Student: The target is the ribosomal protein L7Ae/L30e/S12e/Gadd45 domain-containing protein from Tissierellia bacterium: MNSGEVWKTKVLSLLGFAAKSGNLVTGSFAVDRALKEGSIDLLLFSEETSKKTIASFLHQRDLPSAVLTDSATMSKLTGVSNRHVFAVKRGKLAEAMIKEISRR

The starting nanobody is: EVQLVESGGGLVQPGGSLRLSCAASDYLSDGNIFGWYRQAPGKGREFVAAIALYDLTEYADSVKGRFTISRDNSKNTVYLQMNSLRAEDTAVYYCAAFVVLDGGKEYWGQGTQVTVSS

Co-folded model of the target and the binder:
């Protein structure tokens, strides 16, 4: 059993659902704007996201976050390409994802 | 490999109710997304409802407030409760499962006919 994979599997499934339900903000500019509006509860990054970029977002807001998987897989799940920074809007979906991430 | 079997369709009068069931042949993980789609004569297949982990749900605007998706994990079954049915709800209803870790594979049932007519 690999318990570390279980939390990520569930978060990846919910990422796809977030995209389809209008609960996902994608891309650095859009995420930065959404953070200023205060409607974001969770930050997500691709494995290719630089440590500098991750730190820049987390310095702005002390929010739950995770690095999930490669950009190609995240593109497939979300339906958007060339995105490395994602945010989940406040709500039950973000709460569920945060709970799974806490099991990391 | 997953097989999905829909049941519960039929002929019903406007304003009536039906409950569709979708039984899966194998256990699907909690992380899978289950959905209902429908296809009316001469139209493309359209999204109706979906349920994900923690019973998070999404509905097409045309069915919100009238349809409810749910599941019973002990029976490996997904349901669509359809209330206040209208003529425009007439369609073949398909159950689908979207398996994230299996490359995002989609599994579809054979469909069940719902006819709303006076």
């Amino acid at each position: 059993m690999n318990s570390g994979e279980v939390w990520k599997t569930k978060v990846l499934s919910l990422l796809g659902f977030a995209a389809k339900s209008g609960n996902l903000v994608t891309g650095s500019f859009a995420v930065d704007r959404a953070l200023k509006e205060g409607s974001i509860d969770l930050l997500l990054f691709s494995e290719e996201t630089s440590k500098k970029t991750i730190a820049s977002f987390l310095h702005q807001r002390d929010l739950p976050s995770a690095v999930l998987t490669d950009s190609a897989t995240m593109s497939k799940l979300t339906g958007v390409s060339n995105r490395h920074v994602f945010a989940v809007k406040r709500g039950k979906l973000a709460e569920a994802m945060i709970k799974e991430i806490s099991r990391r | 490999e997953v097989q999905l079997v829909e049941s519960g369709g039929g002929l019903v009068q406007p304003g009536g109710s039906l409950r569709l069931s979708c039984a899966a042949s194998d256990y699907l993980s909690d992380g899978n997304i289950f959905g209902w789609y429908r296809q009316a004569p001469g139209k493309g297949r359209e999204f109706v409802a979906a349920i994900a982990l923690y019973d998070l749900t999404e509905y097409a605007d045309s069915v919100k407030g009238r349809f409810t998706i749910s599941r019973d994990n002990s029976k490996n079954t997904v349901y669509l409760q359809m209330n206040s049915l209208r003529a425009e709800d007439t369609a073949v209803y398909y159950c689908a499962a979207f398996v994230v870790l299996d490359g995002g594979k989609e599994y579809w049932g054979q469909g069940t006919q719902v006819t709303v007519s006076s």

All structures and binding outcomes here are computed predictions, not laboratory measurements.

Numbering sequentially along each chain, does the binder edit Leu56Phe weaken or strengthen binding?

Tutor: It strengthens predicted binding, and this mutant becomes the best design so far. In CDR2, Leu56 rests against the target's Phe17, Lys92 and Leu93. Phenylalanine keeps those contacts and also reaches the target's Leu14 and Ala96, so the larger ring probably fills this mostly hydrophobic patch more completely.

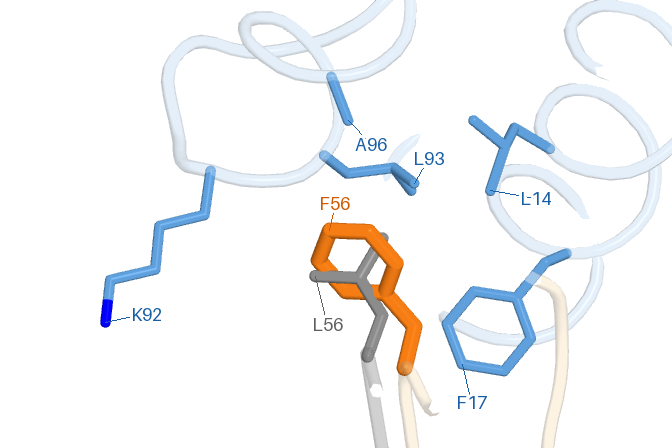
Leu56Phe, with the old side chain in gray, the new one in orange, and target residues Leu14, Phe17, Lys92, Leu93 and Ala96 in blue. In every panel, a dashed line is a polar contact in that particular model; the discussion ignores those that don't recur across predictions.

Student: Does Leu53Asn retain, exceed or fall short of the binding of the best design so far?

Tutor: It is predicted to fall far short, so Leu53 stays. This CDR2 leucine lies against the target's Lys10 and Leu14, whereas the mutant cannot be placed reliably on the target. A polar amide is probably a poor partner for a leucine and the hydrocarbon stem of a lysine.

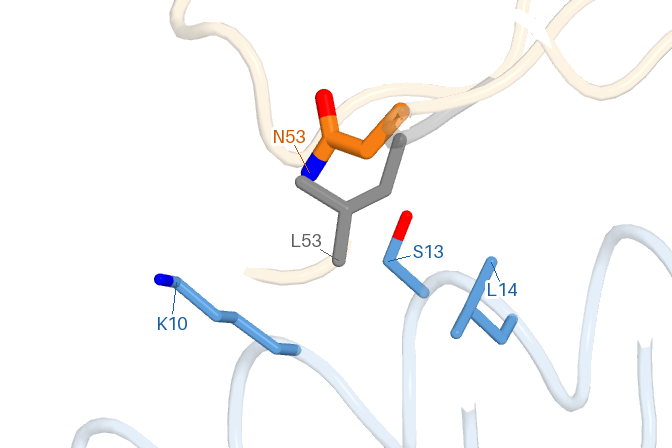
Leu53Asn, with target residues Lys10, Ser13 and Leu14.

Student: How would you sort Gly31Leu: stronger binder, weaker binder or no change?

Tutor: A much stronger binder in the prediction, and the edit is carried forward. Gly31, in CDR1, offers a backbone hydrogen bond to the target's Ser13. Leucine preserves it and adds packing against the target's Thr9, Lys10 and Ser13. Elsewhere, binder Ile33 and Val100 gain contact with target Lys20 and Leu77 respectively, while binder Tyr54 loses target Ala96. Having a side chain here may both cover more of the target helix and steady the loop.

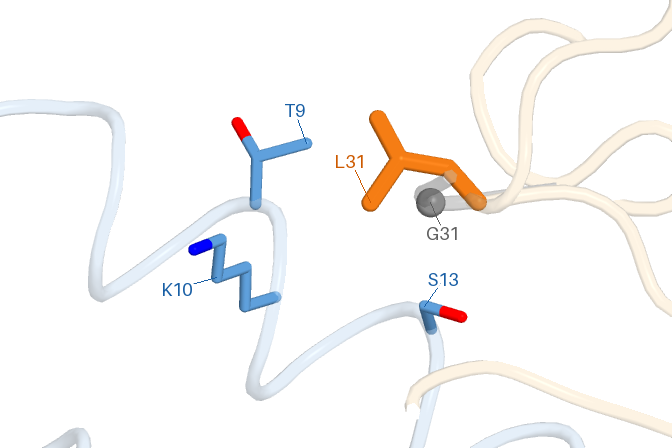
Gly31Leu, beside the target's Thr9, Lys10 and Ser13.

Student: Does Asn32Asp weaken or strengthen binding?

Tutor: Neither; predicted binding is steady, and Asn32 stays. Neither residue at this CDR1 position makes a lasting contact with the target, which may be why the added charge matters little. Binder Tyr54 and Leu101 lose their packing against target Glu100 and Thr9 respectively, at no evident cost.

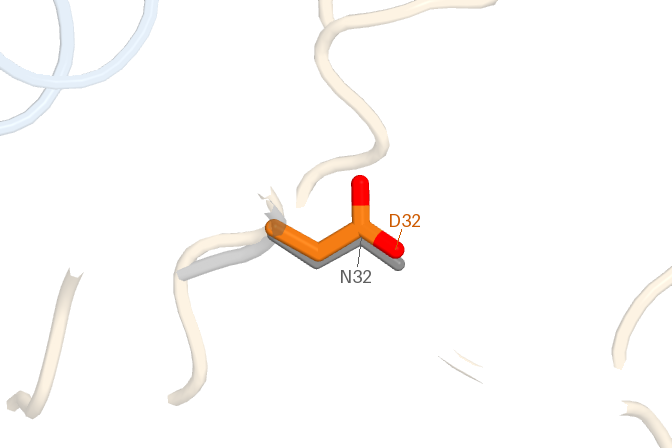
Asn32Asp, with no target residue close enough to be drawn.

Student: Does Thr57Leu match, beat or trail the best design so far?

Tutor: It roughly matches it in modelled binding and is not adopted. Threonine and leucine at this CDR2 position both merely graze the target's Phe17. The extra hydrophobic surface seems to find little to cover.

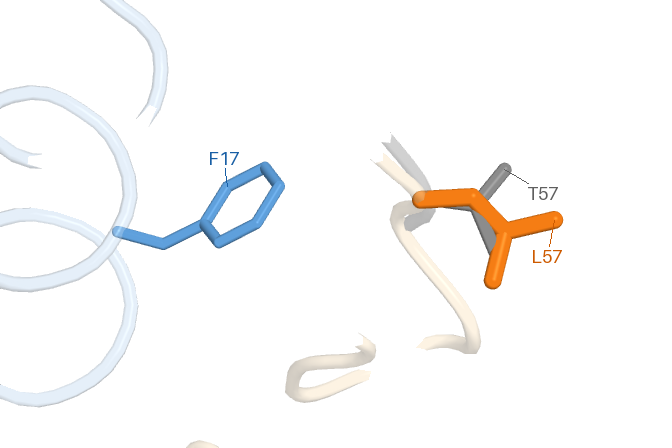
Thr57Leu, near the target's Phe17.

Student: Is Glu58Gln a stronger binder, a weaker one or no change?

Tutor: No real change is predicted, so Glu58 remains. Both side chains sit against the target's Phe17 and Ser21 from CDR2. Glutamine keeps the approximate shape while removing the charge, which suggests that the charge contributes little here.

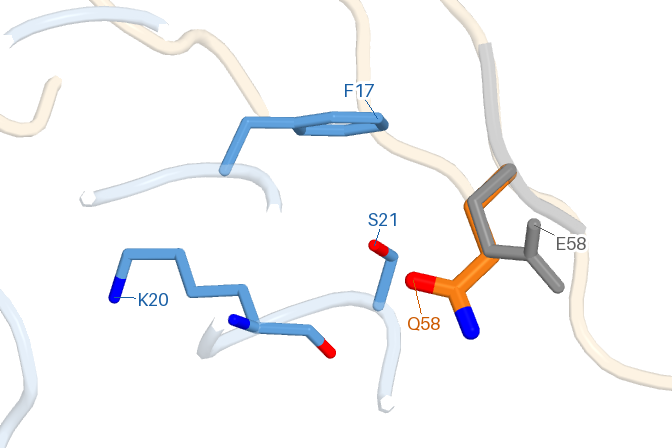
Glu58Gln, with target residues Phe17, Lys20 and Ser21.

Student: Does Tyr54Phe loosen or tighten binding?

Tutor: Neither, by the prediction, and Tyr54 stays. This CDR2 tyrosine touches the target's Leu14 and Glu100 and forms a hydrogen bond with the latter. Phenylalanine keeps the packing but loses the bond, and binder Val100 loses contact with target Leu77. The hydroxyl appears dispensable, perhaps because water can satisfy the glutamate about as well.

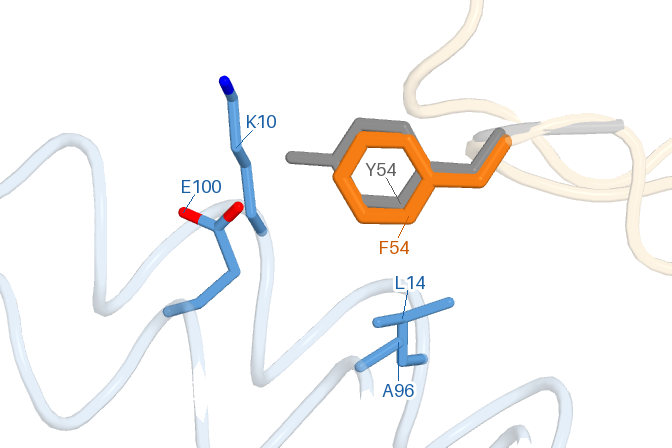
Tyr54Phe, among the target's Lys10, Leu14, Ala96 and Glu100.

Student: Does Leu53Gly retain the binding of the best design so far, exceed it or fall short?

Tutor: Its computed binding falls short by a wide margin, and the edit is dropped. Glycine removes the side chain that meets the target's Lys10 and Leu14, and no dependable bound arrangement emerges. Lost packing and a more flexible loop could both contribute.

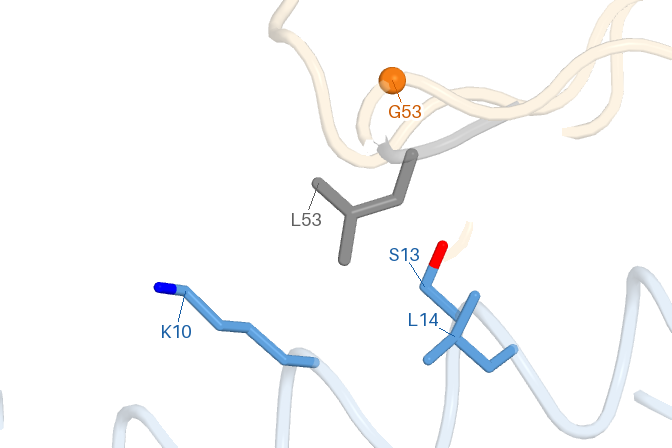
Leu53Gly, beside the target's Lys10, Ser13 and Leu14.

Student: Where does Leu31Thr belong: stronger, weaker or unchanged?

Tutor: Essentially unchanged in predicted binding, so Leu31 is kept. Threonine gives up packing against the target's Ser13 but preserves the backbone hydrogen bond to it, along with the contacts to target Thr9 and Lys10. The earlier gain over glycine therefore seems not to require a large hydrophobic residue, since a smaller, polar one serves too.

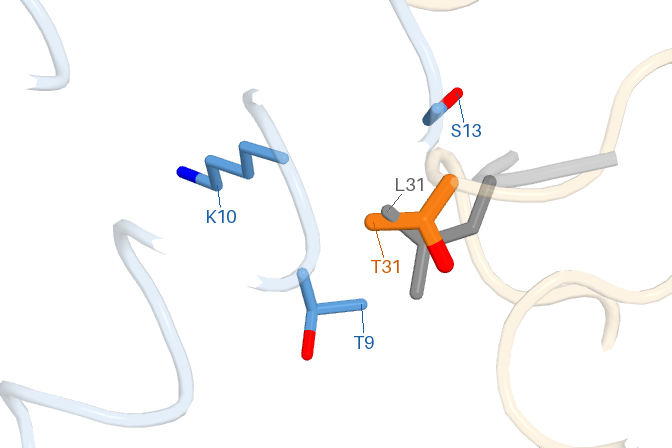
Leu31Thr, with target residues Thr9, Lys10 and Ser13.

Student: Is binding weakened or strengthened by Phe98Tyr?

Tutor: Neither; modelled binding holds level, and the edit is not taken up. Either ring at this CDR3 position leans on the target's Lys20, and the added hydroxyl finds no new partner on the target. Binder Tyr54 stops packing against target Glu100, without apparent consequence.

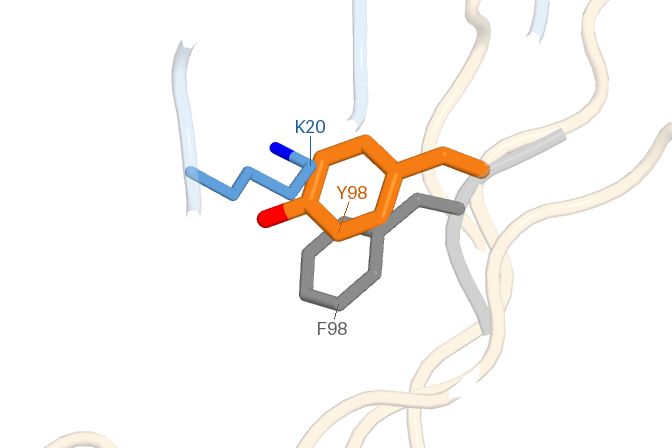
Phe98Tyr, next to the target's Lys20.

Student: Does Phe56Leu equal, surpass or fall below the best design so far?

Tutor: It falls far below in predicted binding, so Phe56 stays. Going back to leucine keeps the contacts with the target's Phe17, Lys92 and Leu93 but gives up Leu14 and Ala96. Binder Val100 also loses target Leu77. This supports the idea that the ring's reach matters, even with Leu31 now in the binder.

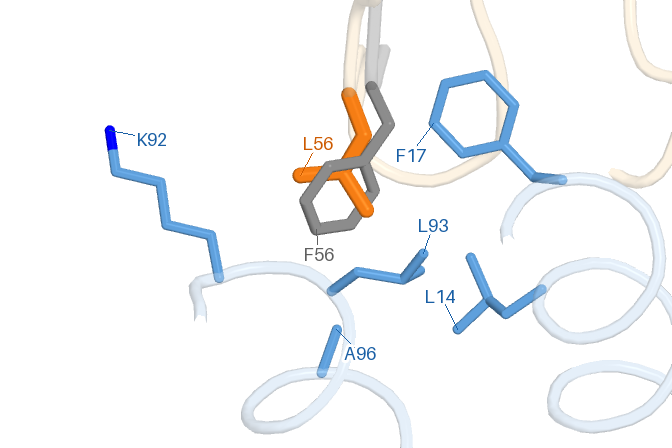
Phe56Leu, among the target's Leu14, Phe17, Lys92, Leu93 and Ala96.

Student: Would you class Leu53Tyr as stronger, weaker or no different?

Tutor: A much weaker predicted binder, and it is set aside. Where leucine fits against the target's Lys10 and Leu14, tyrosine leaves the binder without a trustworthy placement. Its long aromatic side chain may be too bulky for the site, though there are no reliable contacts to confirm that.

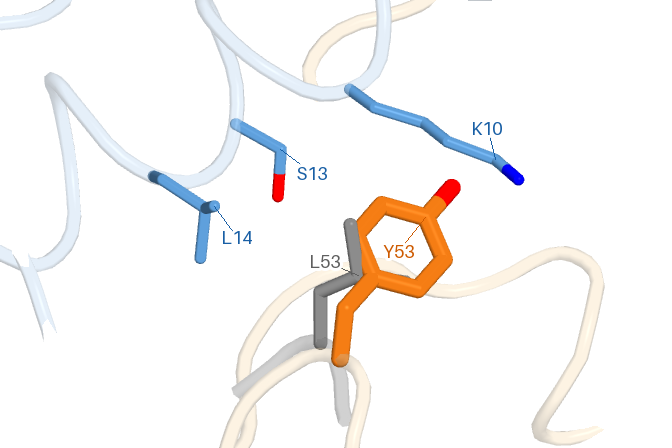
Leu53Tyr, with target residues Lys10, Ser13 and Leu14.

Student: Does Phe56Gly weaken or strengthen binding?

Tutor: It greatly weakens predicted binding, and Phe56 is retained. The ring that spans the target's Leu14, Phe17, Lys92, Leu93 and Ala96 is gone, and the complex becomes uncertain. With leucine also worse than phenylalanine, this position looks like an anchor that depends on filling the patch.

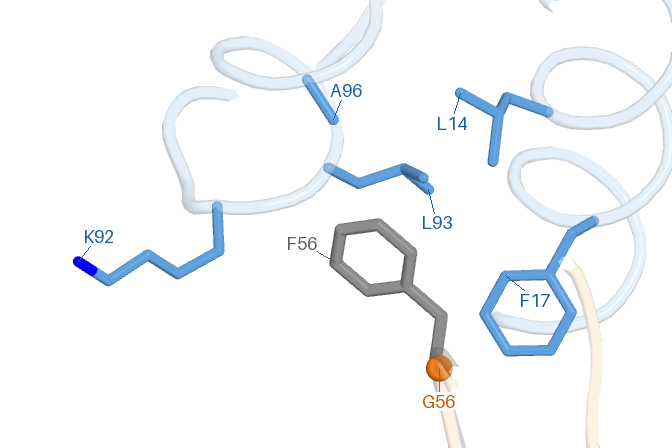
Phe56Gly laid onto the earlier design's pose, with target residues Leu14, Phe17, Lys92, Leu93 and Ala96.

Student: Does Ala52Phe keep pace with the best design so far, overtake it or lag behind?

Tutor: Its expected binding lags far behind, so Ala52 stays. In CDR2, alanine's methyl group sits against the target's Phe17, while the phenylalanine mutant has no convincing bound position. There is probably no room for a ring where the two proteins already approach so closely.

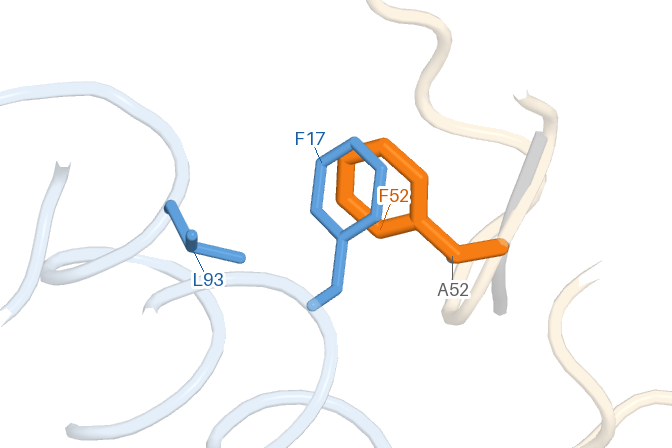
Ala52Phe laid onto the earlier design's pose, with the target's Phe17 and Leu93.

Student: Which bin takes Leu53Phe: stronger binder, weaker binder or no change?

Tutor: Weaker binder, by a large predicted margin, and Leu53 remains. Leucine's contacts with the target's Lys10 and Leu14 give way to an ill-defined complex. Since phenylalanine lacks the hydroxyl, that group alone is unlikely to explain the tyrosine result. The ring itself seems to fit poorly.

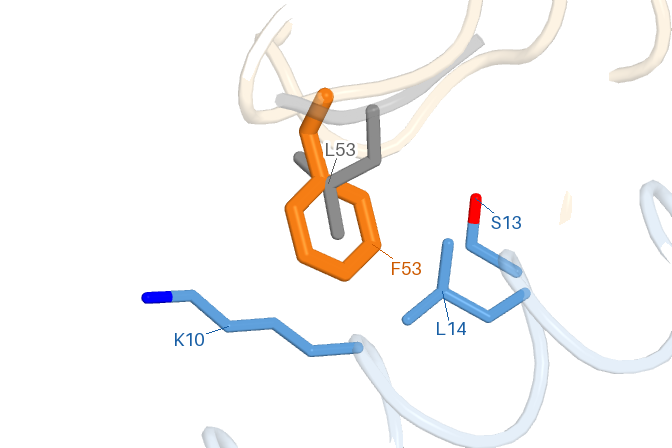
Leu53Phe, near the target's Lys10, Ser13 and Leu14.

Student: Does Leu53Ile lower or raise affinity?

Tutor: It sharply lowers predicted affinity and is not kept. Isoleucine still touches the target's Lys10 and Leu14, but binder Leu31, Tyr54 and Val100 lose their packing against target Ser13, Glu100 and Leu77 respectively. Isoleucine has leucine's size but branches closer to the backbone, which may shift how the binder sits. Together with the other edits here, this points to a need for leucine's particular shape.

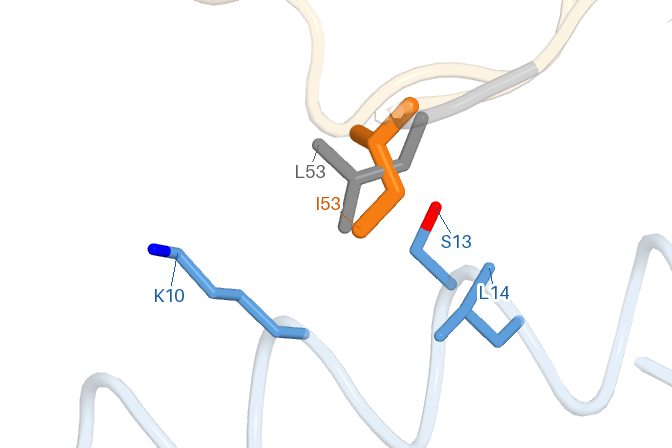
Leu53Ile, alongside target residues Lys10, Ser13 and Leu14.

Student: Does Glu58Leu retain, exceed or fall short of the binding of the best design so far?

Tutor: It is predicted to retain it, and Glu58 stays. Leucine meets the target's Phe17 and Ser21 just as glutamate and glutamine do. Charged, neutral polar and hydrophobic side chains of about this size seem to supply the contact equally well.

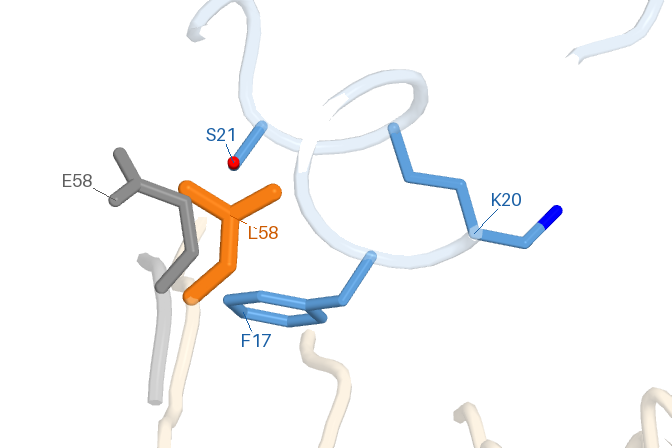
Glu58Leu, beside the target's Phe17, Lys20 and Ser21.

Student: Is Phe98Thr stronger, weaker or unchanged as a binder?

Tutor: Stronger in the prediction, and the edit is kept. Phe98 lies against the target's Lys20, whereas threonine only brushes target Lys20 and Leu77. That lysine now forms a hydrogen bond with the binder's framework residue Tyr37 and a salt bridge with its CDR3 residue Glu106. Binder Leu101 also gains target Met1, while binder Tyr54 and Val100 lose packing against target Glu100 and Leu77. Removing the ring plausibly lets the lysine's charged tip reach better partners.

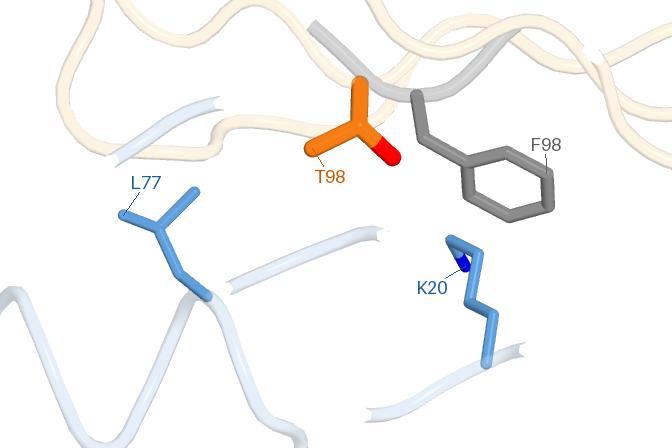
Phe98Thr, with target residues Lys20 and Leu77.

Student: Which design comes out best overall?

Tutor: Gly31Leu/Leu56Phe/Phe98Thr, which has a confidently modelled interface and is predicted to bind far better than the start. Its sequence is: EVQLVESGGGLVQPGGSLRLSCAASDYLSDLNIFGWYRQAPGKGREFVAAIALYDFTEYADSVKGRFTISRDNSKNTVYLQMNSLRAEDTAVYYCAATVVLDGGKEYWGQGTQVTVSS

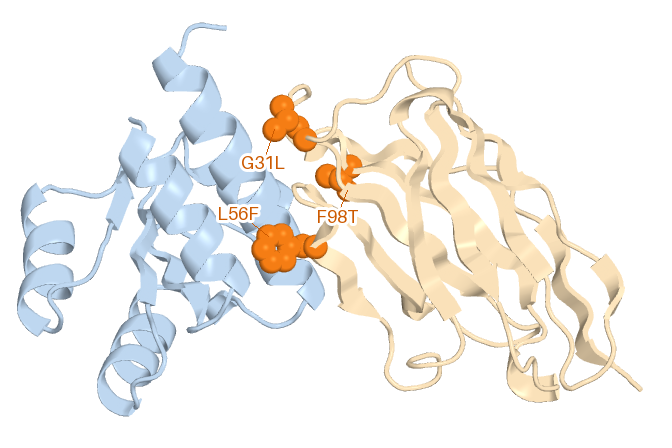
The whole final complex, with the target in pale blue, the binder in pale orange and the side chains changed by Gly31Leu/Leu56Phe/Phe98Thr as orange spheres.

Student: What does this target want from a binder?

Tutor: The predictions favor a closely fitted, hydrophobic CDR2 against the target's helices. That means a large ring at binder position 56, reaching from target Leu14 and Phe17 to Leu93 and Ala96. It also means leucine at binder position 53, against target Lys10 and Leu14, and a small residue such as alanine at 52, against target Phe17.

Around that core, they favor leucine or threonine over glycine at binder position 31, covering target Thr9 and Lys10 while the backbone bonds to Ser13. At binder position 98 they prefer threonine to an aromatic ring, apparently leaving target Lys20 free to pair with binder Tyr37 and Glu106.

Binder positions 32, 54, 57 and 58 tolerate the edits tried but gain nothing from them. The changes to avoid, on these predictions, are shrinking Phe56, putting a bulky ring in place of Ala52, and replacing Leu53, even with something as similar as isoleucine.